Mutating a minibinder against a UPF0102 protein

The target was the UPF0102 protein E6H00_06215, from the Terrabacteria group: MPPGPARGAVGRHTSGHPASEGAPARRQRLGRLGEEAAVAVLRSRGYRILERNVRLRRGEVDVIAEEHGNLVFVEVKARRSEVYGTPAEAVGPRKQRALAALAAAYCSRRGLGERACRFDVVEVRLDRGGRPIRVDVLRDAFRP

The starting design was a 64-residue minibinder: MKFTKETYTEMASQVVIALVYLKSLLKKGGSEEYTAEELEAMIFGLEETLRYLFAKRKEAEAAE

The two are predicted to dock like this:
Amino acid sequence: MPPGPARGAVGRHTSGHPASEGAPARRQRLGRLGEEAAVAVLRSRGYRILERNVRLRRGEVDVIAEEHGNLVFVEVKARRSEVYGTPAEAVGPRKQRALAALAAAYCSRRGLGERACRFDVVEVRLDRGGRPIRVDVLRDAFRP
Amino acid sequence: MKFTKETYTEMASQVVIALVYLKSLLKKGGSEEYTAEELEAMIFGLEETLRYLFAKRKEAEAAE
């Protein structure tokens, strides 16, 4: 039986990887189930999903959707299951600028420059096993 | 009218989150806790509940 799986472990010893990119050590990764839960909740609220996991040179966005004629760019964030009155983490100024640039590029490539664009944030609360247990949708979370 | 549009929306969201999980278990052929047949029954019931919640949300929305 092949050892096959853990080739990524070898890469951990080659320091100089993107640890210097400023990612917080406590940032929660969104798993496959979390992403699916976010998309499923958005659909249940009348969003039509256009694209997922869009990457351009200047940034990335988790979901591009349409709601009531608006083009909506959605950032999906994970949160631990602890239920405190902790507000949903804001999208910082740098990420807001990246999303705005991505939105402009997206609209330009598709001839959609006249459409209203909106930026939403979805927070997925995960339990210890990575199971999504709550999804909160913050509509119109910021305006760049 | 029993609940607001917002309350039905929140209920529907919780049902959808549960469906995502149960369907993931069914894809694996079941789990230690549930057979595939049990999962299929739970999914069917939750999908019926979801349809009910959407109908009630639509009713609540129309009453506004």

The target site comprised a helical face (L33, E36, A37, A40, V41, S44, R45), a loop (R131, P132) and a strand (I133, R134, V135). The binder laid its first helix across it, with V16 against target A40 and V41, and its second helix brought F54 and R57 to target S44. Nothing was measured in a lab: all structures and binding effects are computed predictions. Each candidate was made from, and compared with, the best design so far, called the working design.

Consider Q14->M + Y21->D. Relative to the starting design, predicted affinity was sharply lowered. Binder Q14 had only grazed target I133 and R134, while Y21 had rested against R131. The variant could not be placed reliably on the target. Losing the aromatic ring was a plausible cause, though this pair could not establish it.

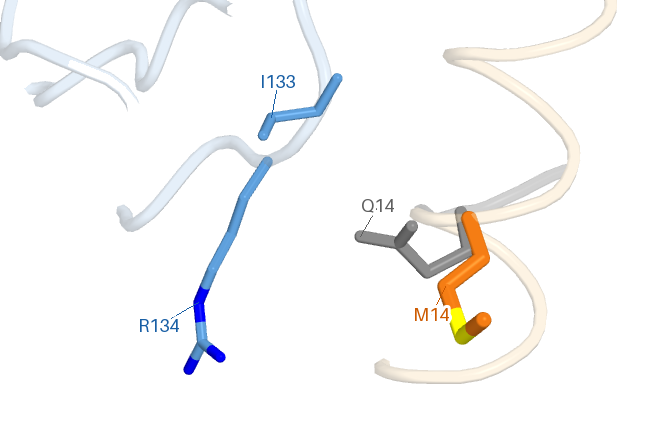
Q14->M overlaid on the earlier pose near target I133 and R134, with the old side chain gray, the new one orange and target residues blue. Only one of the repeated predictions is pictured each time, with dashes for its possible hydrogen bonds; some don't hold up in repeat predictions, and the text doesn't count them.

When it came to Q14->W + R57->F, predicted binding got much worse. Tryptophan added bulk beside the target strand, and phenylalanine could not donate the hydrogen bond that binder R57 had made to the backbone of target S44. No dependable binding mode emerged.

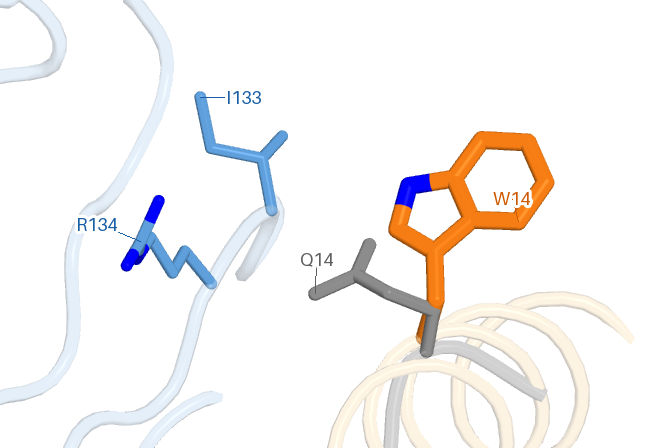
Q14->W overlaid on the earlier pose, with target I133 and R134.

Once S13->W + V20->T was introduced, the modelled interaction weakened greatly. Binder S13 had touched target V41 and hydrogen-bonded to R45, while V20 had sat against E36 and A37. The complex became uncertain, perhaps because tryptophan was too large for the serine's space, although the two changes were not separated here.

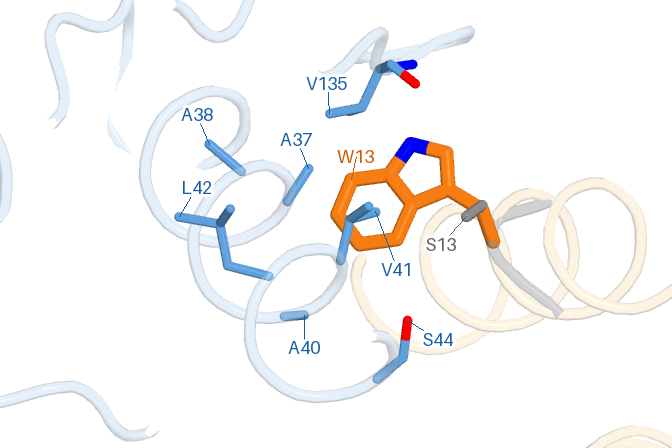
S13->W overlaid on the earlier pose, with target A37, A40, V41 and S44.

With S13->Y + Q14->E, the binder's predicted hold loosened drastically. This put another large ring where serine had met target V41 and R45, plus a negative charge next door. Either could have caused the loss of a well-defined pose.

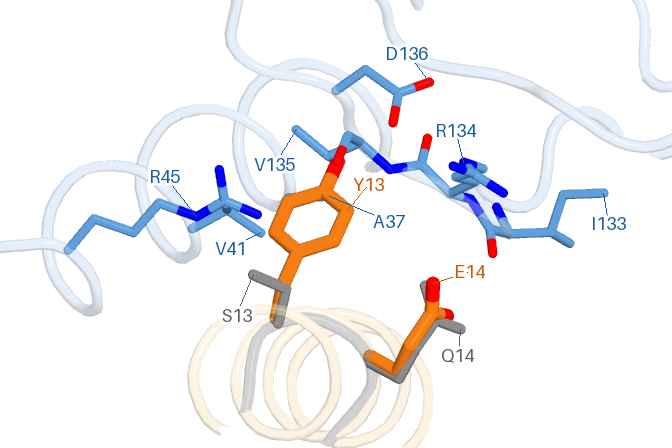
S13->Y + Q14->E overlaid on the earlier pose, with target V41, R45, I133 and R134.

Incorporating L22->H reduced predicted affinity severely and left the binder's placement unresolved. Binder L22, in the first helix, had no consistent contact with the target, so contacts did not explain this. The leucine may have supported the binder's own fold.

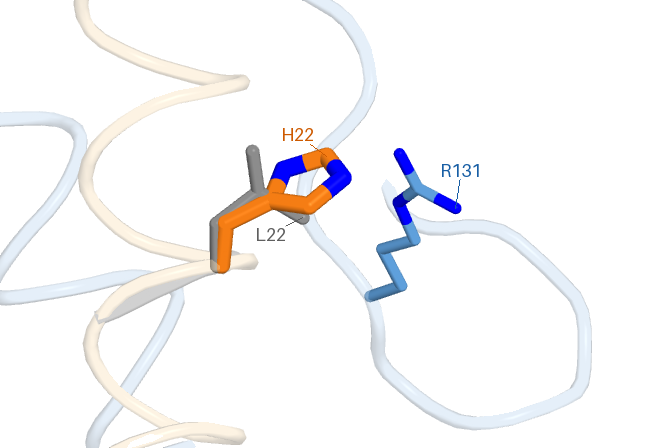
L22->H overlaid on the earlier pose, with target R131.

For T9->I, predicted affinity was heavily compromised. Isoleucine lay against target R45 just as the binder's threonine had, but the pose shifted. Trading a hydroxyl for more hydrocarbon may have suited this polar end of the site poorly.

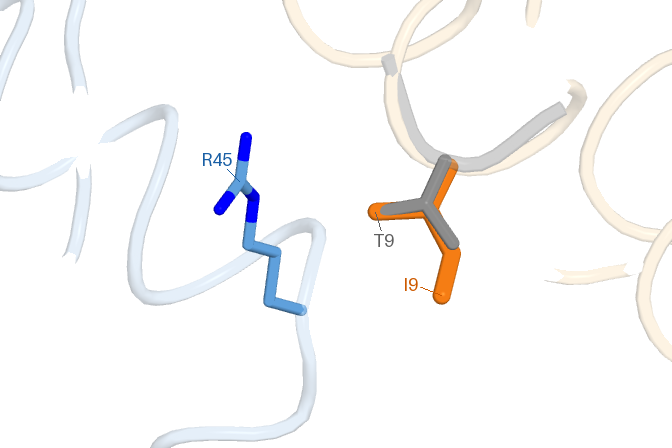
T9->I beside target R45.

Consider next Y21->Q + R57->K. Predicted affinity fell far below that of the working design, with no trustworthy pose. Glutamine lacked the broad ring that had met target R131. Lysine kept the positive charge but lacked arginine's reach and multiple donor nitrogens for bonding to the S44 backbone. Both were possible causes.

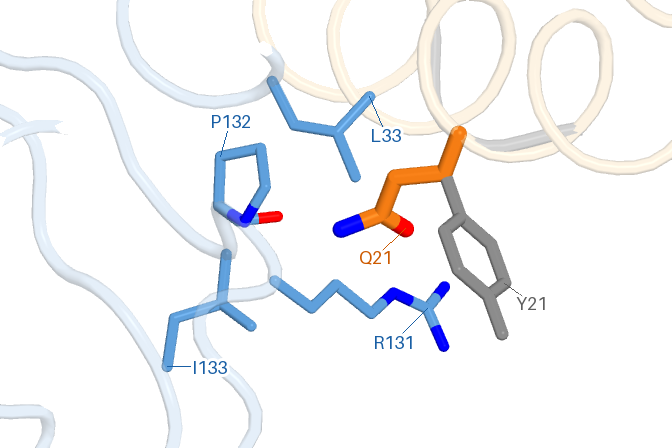
Y21->Q overlaid on the earlier pose, with target L33, R131, P132 and I133.

As for V20->P, modelled binding got far worse, and the complex lost definition. Proline has no backbone NH for a helical hydrogen bond, so it probably distorted the binder's main contact helix where valine had met target E36 and A37.

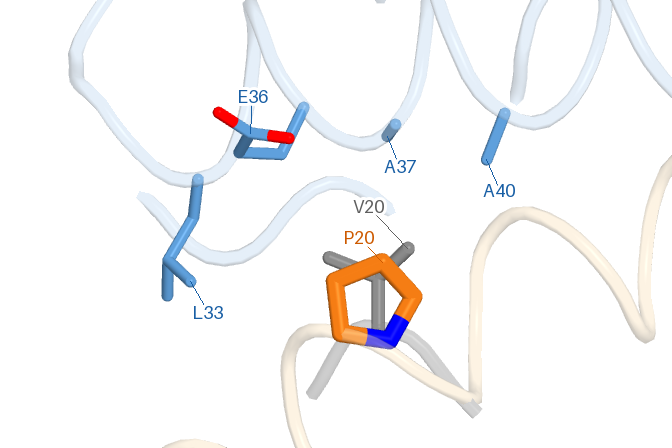
V20->P overlaid on the earlier pose, with target L33, E36, A37 and A40.

Once R57->V was in place, the predicted interaction weakened sharply, leaving no reliable pose. Short, nonpolar valine could not replace the hydrogen bond to the target's S44 backbone. As a lone mutation, it suggested that binder R57 helped anchor the second helix.

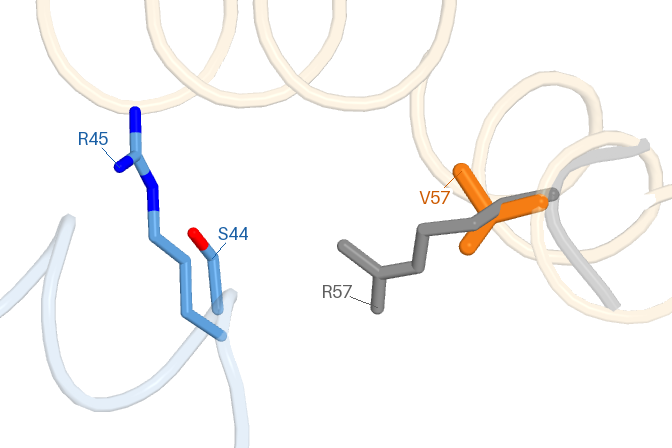
R57->V overlaid on the earlier pose, with target S44 and R45.

With S13->E, the predicted hold tightened. Glutamate kept the contact with target V41, lay along R45 and replaced serine's hydrogen bond to that arginine with a salt bridge. Binder T9 lost its close contact with R45, but the charge pairing apparently outweighed that. This candidate became the working design.

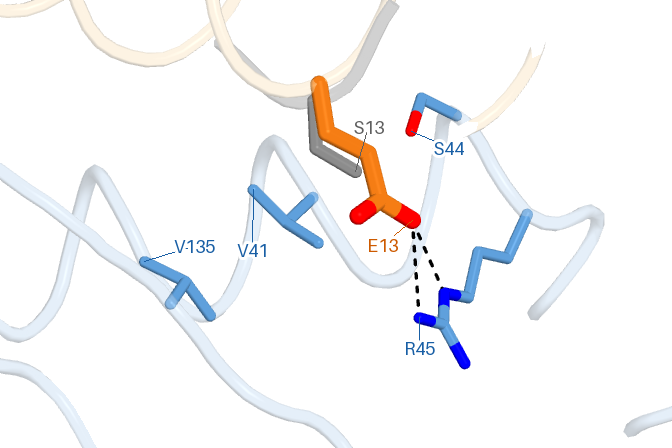
S13->E with target V41, S44, R45 and V135.

Incorporating Y21->D, this time alone, cut predicted affinity steeply and left the binding mode unclear. Aspartate might seem a natural partner for target R131, but the result suggested that tyrosine's broad surface mattered more there than an opposite charge.

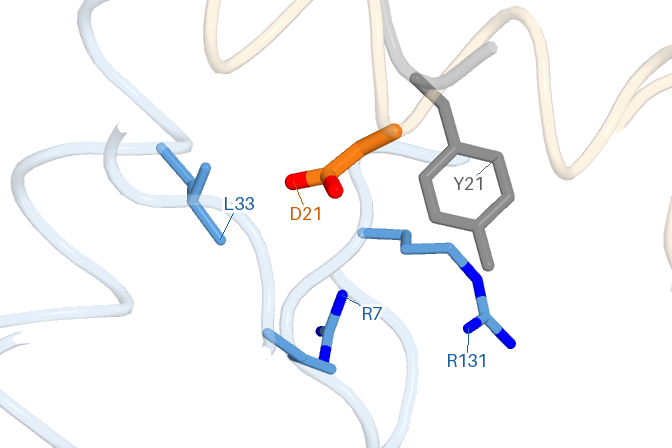
Y21->D with target R7, L33 and R131.

For E13->G + Q14->E, computed affinity was badly compromised, and no convincing pose remained. Glycine removed the side chain that met target V41 and R45, and it also tends to destabilize helices. Moving the acid one position along, to where glutamine had brushed target I133, did not compensate.

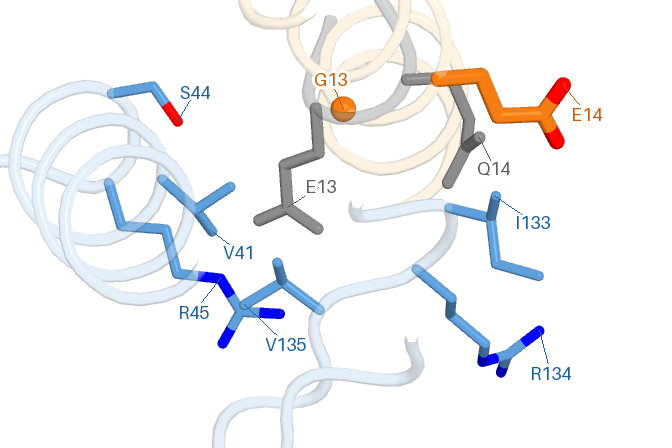
E13->G + Q14->E overlaid on the earlier pose, with target V41, R45, I133 and R134.

Consider R57->Y. Predicted affinity dropped far below the working design's, and the binder's position became uncertain. Tyrosine can donate a hydrogen bond, but its rigid, uncharged ring seemed a poor substitute for a flexible arginine reaching the target's S44 backbone.

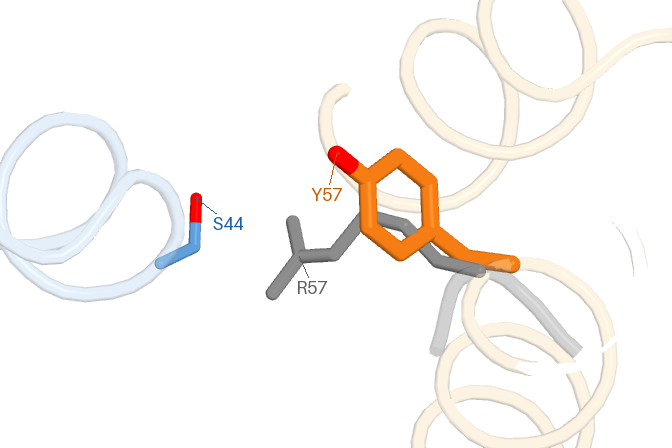
R57->Y beside target S44.

When it came to I17->F + Y21->F, predicted binding got much worse, with no settled pose. Binder I17 had nestled between target V41 and the stretch from P132 to V135, a space that a ring may have overfilled. Y21 lost only its hydroxyl near R131, but the pair left each mutation's share unknown.

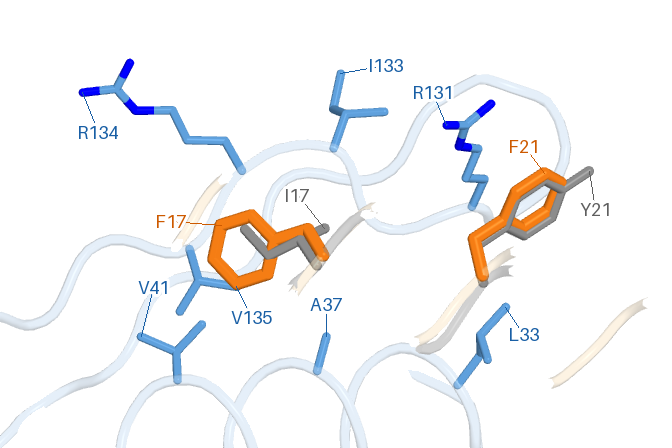
I17->F + Y21->F overlaid on the earlier pose, with target V41, R131, I133, R134 and V135.

Once T9->Q + E48->K was introduced, the predicted interaction strengthened. Binder T9 had by now only skimmed target R45, whereas the longer glutamine hydrogen-bonded to S44. Position 48, in the binder's second helix, made no lasting target contact as either residue. The new bond was an appealing explanation, but the charge reversal could also have contributed. Both mutations entered the working design.

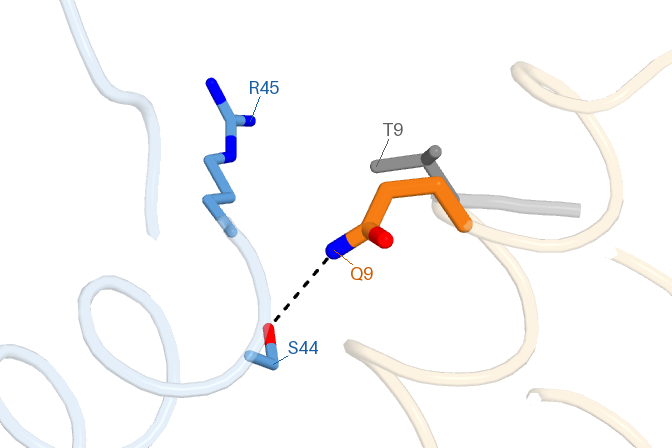
T9->Q with target S44 and R45.

With V20->T, the predicted hold was essentially unchanged. Threonine, branched like valine and similar in size, kept the contacts with target E36 and A37, while binder E13 settled more closely against R45. That tolerance pointed toward tryptophan as the likelier problem in the earlier S13->W + V20->T, though the background had since changed. The working design kept valine.

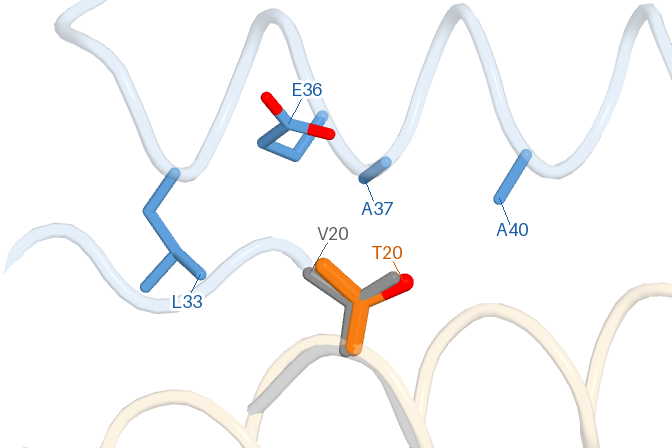
V20->T with target L33, E36, A37 and A40.

Incorporating E13->M + Y21->W reduced predicted affinity. Methionine still touched target V41 but could not form the salt bridge to R45. Tryptophan retained the R131 contact and also reached L33. The lost charge pair may have outweighed that added surface, but neither mutation was tested alone, and neither was kept.

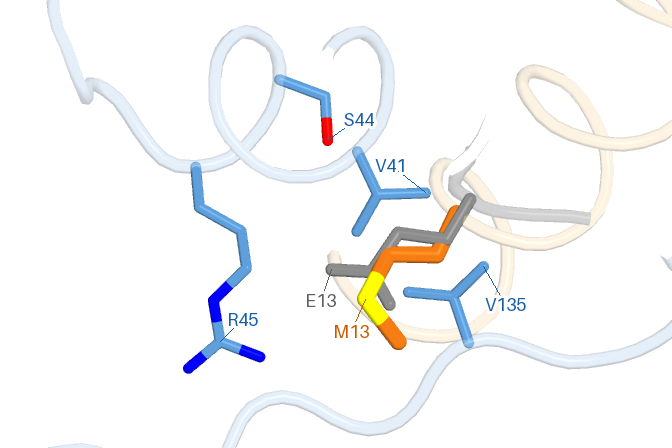
E13->M with target V41, S44, R45 and V135.

The best design overall carried T9->Q + S13->E + E48->K. It was predicted to bind far better than the start, through a confidently modelled interface in which binder S24 also touched target L33.

Its sequence was: MKFTKETYQEMAEQVVIALVYLKSLLKKGGSEEYTAEELEAMIFGLEKTLRYLFAKRKEAEAAE

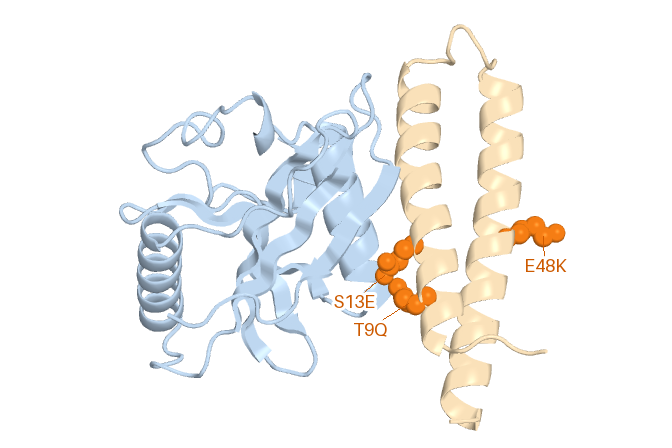
The whole final complex, with the target pale blue, the binder pale orange and side chains that differ from the start as orange spheres.

For this target, the predictions favored a compact hydrophobic center on the binder's first helix: V16 against target A40 and V41, I17 between V41 and the strand, and a small branched valine or threonine at 20 against E36 and A37. At one end, they favored binder Y21 against target R131. At the other, they favored E13 for its salt bridge to target R45 and R57 for its hydrogen bond to the S44 backbone. Binder F54 also lay against S44 and Q9 hydrogen-bonded to it, although F54, like V16, was never varied, and Q9 was only tested together with K48.

The predictions argued against proline at binder position 20, aspartate at 21, histidine at 22, isoleucine at 9, and valine or tyrosine at 57. Large rings at 13, 14 or 17 and glycine at 13 also looked worth avoiding, though that evidence came only from paired mutations.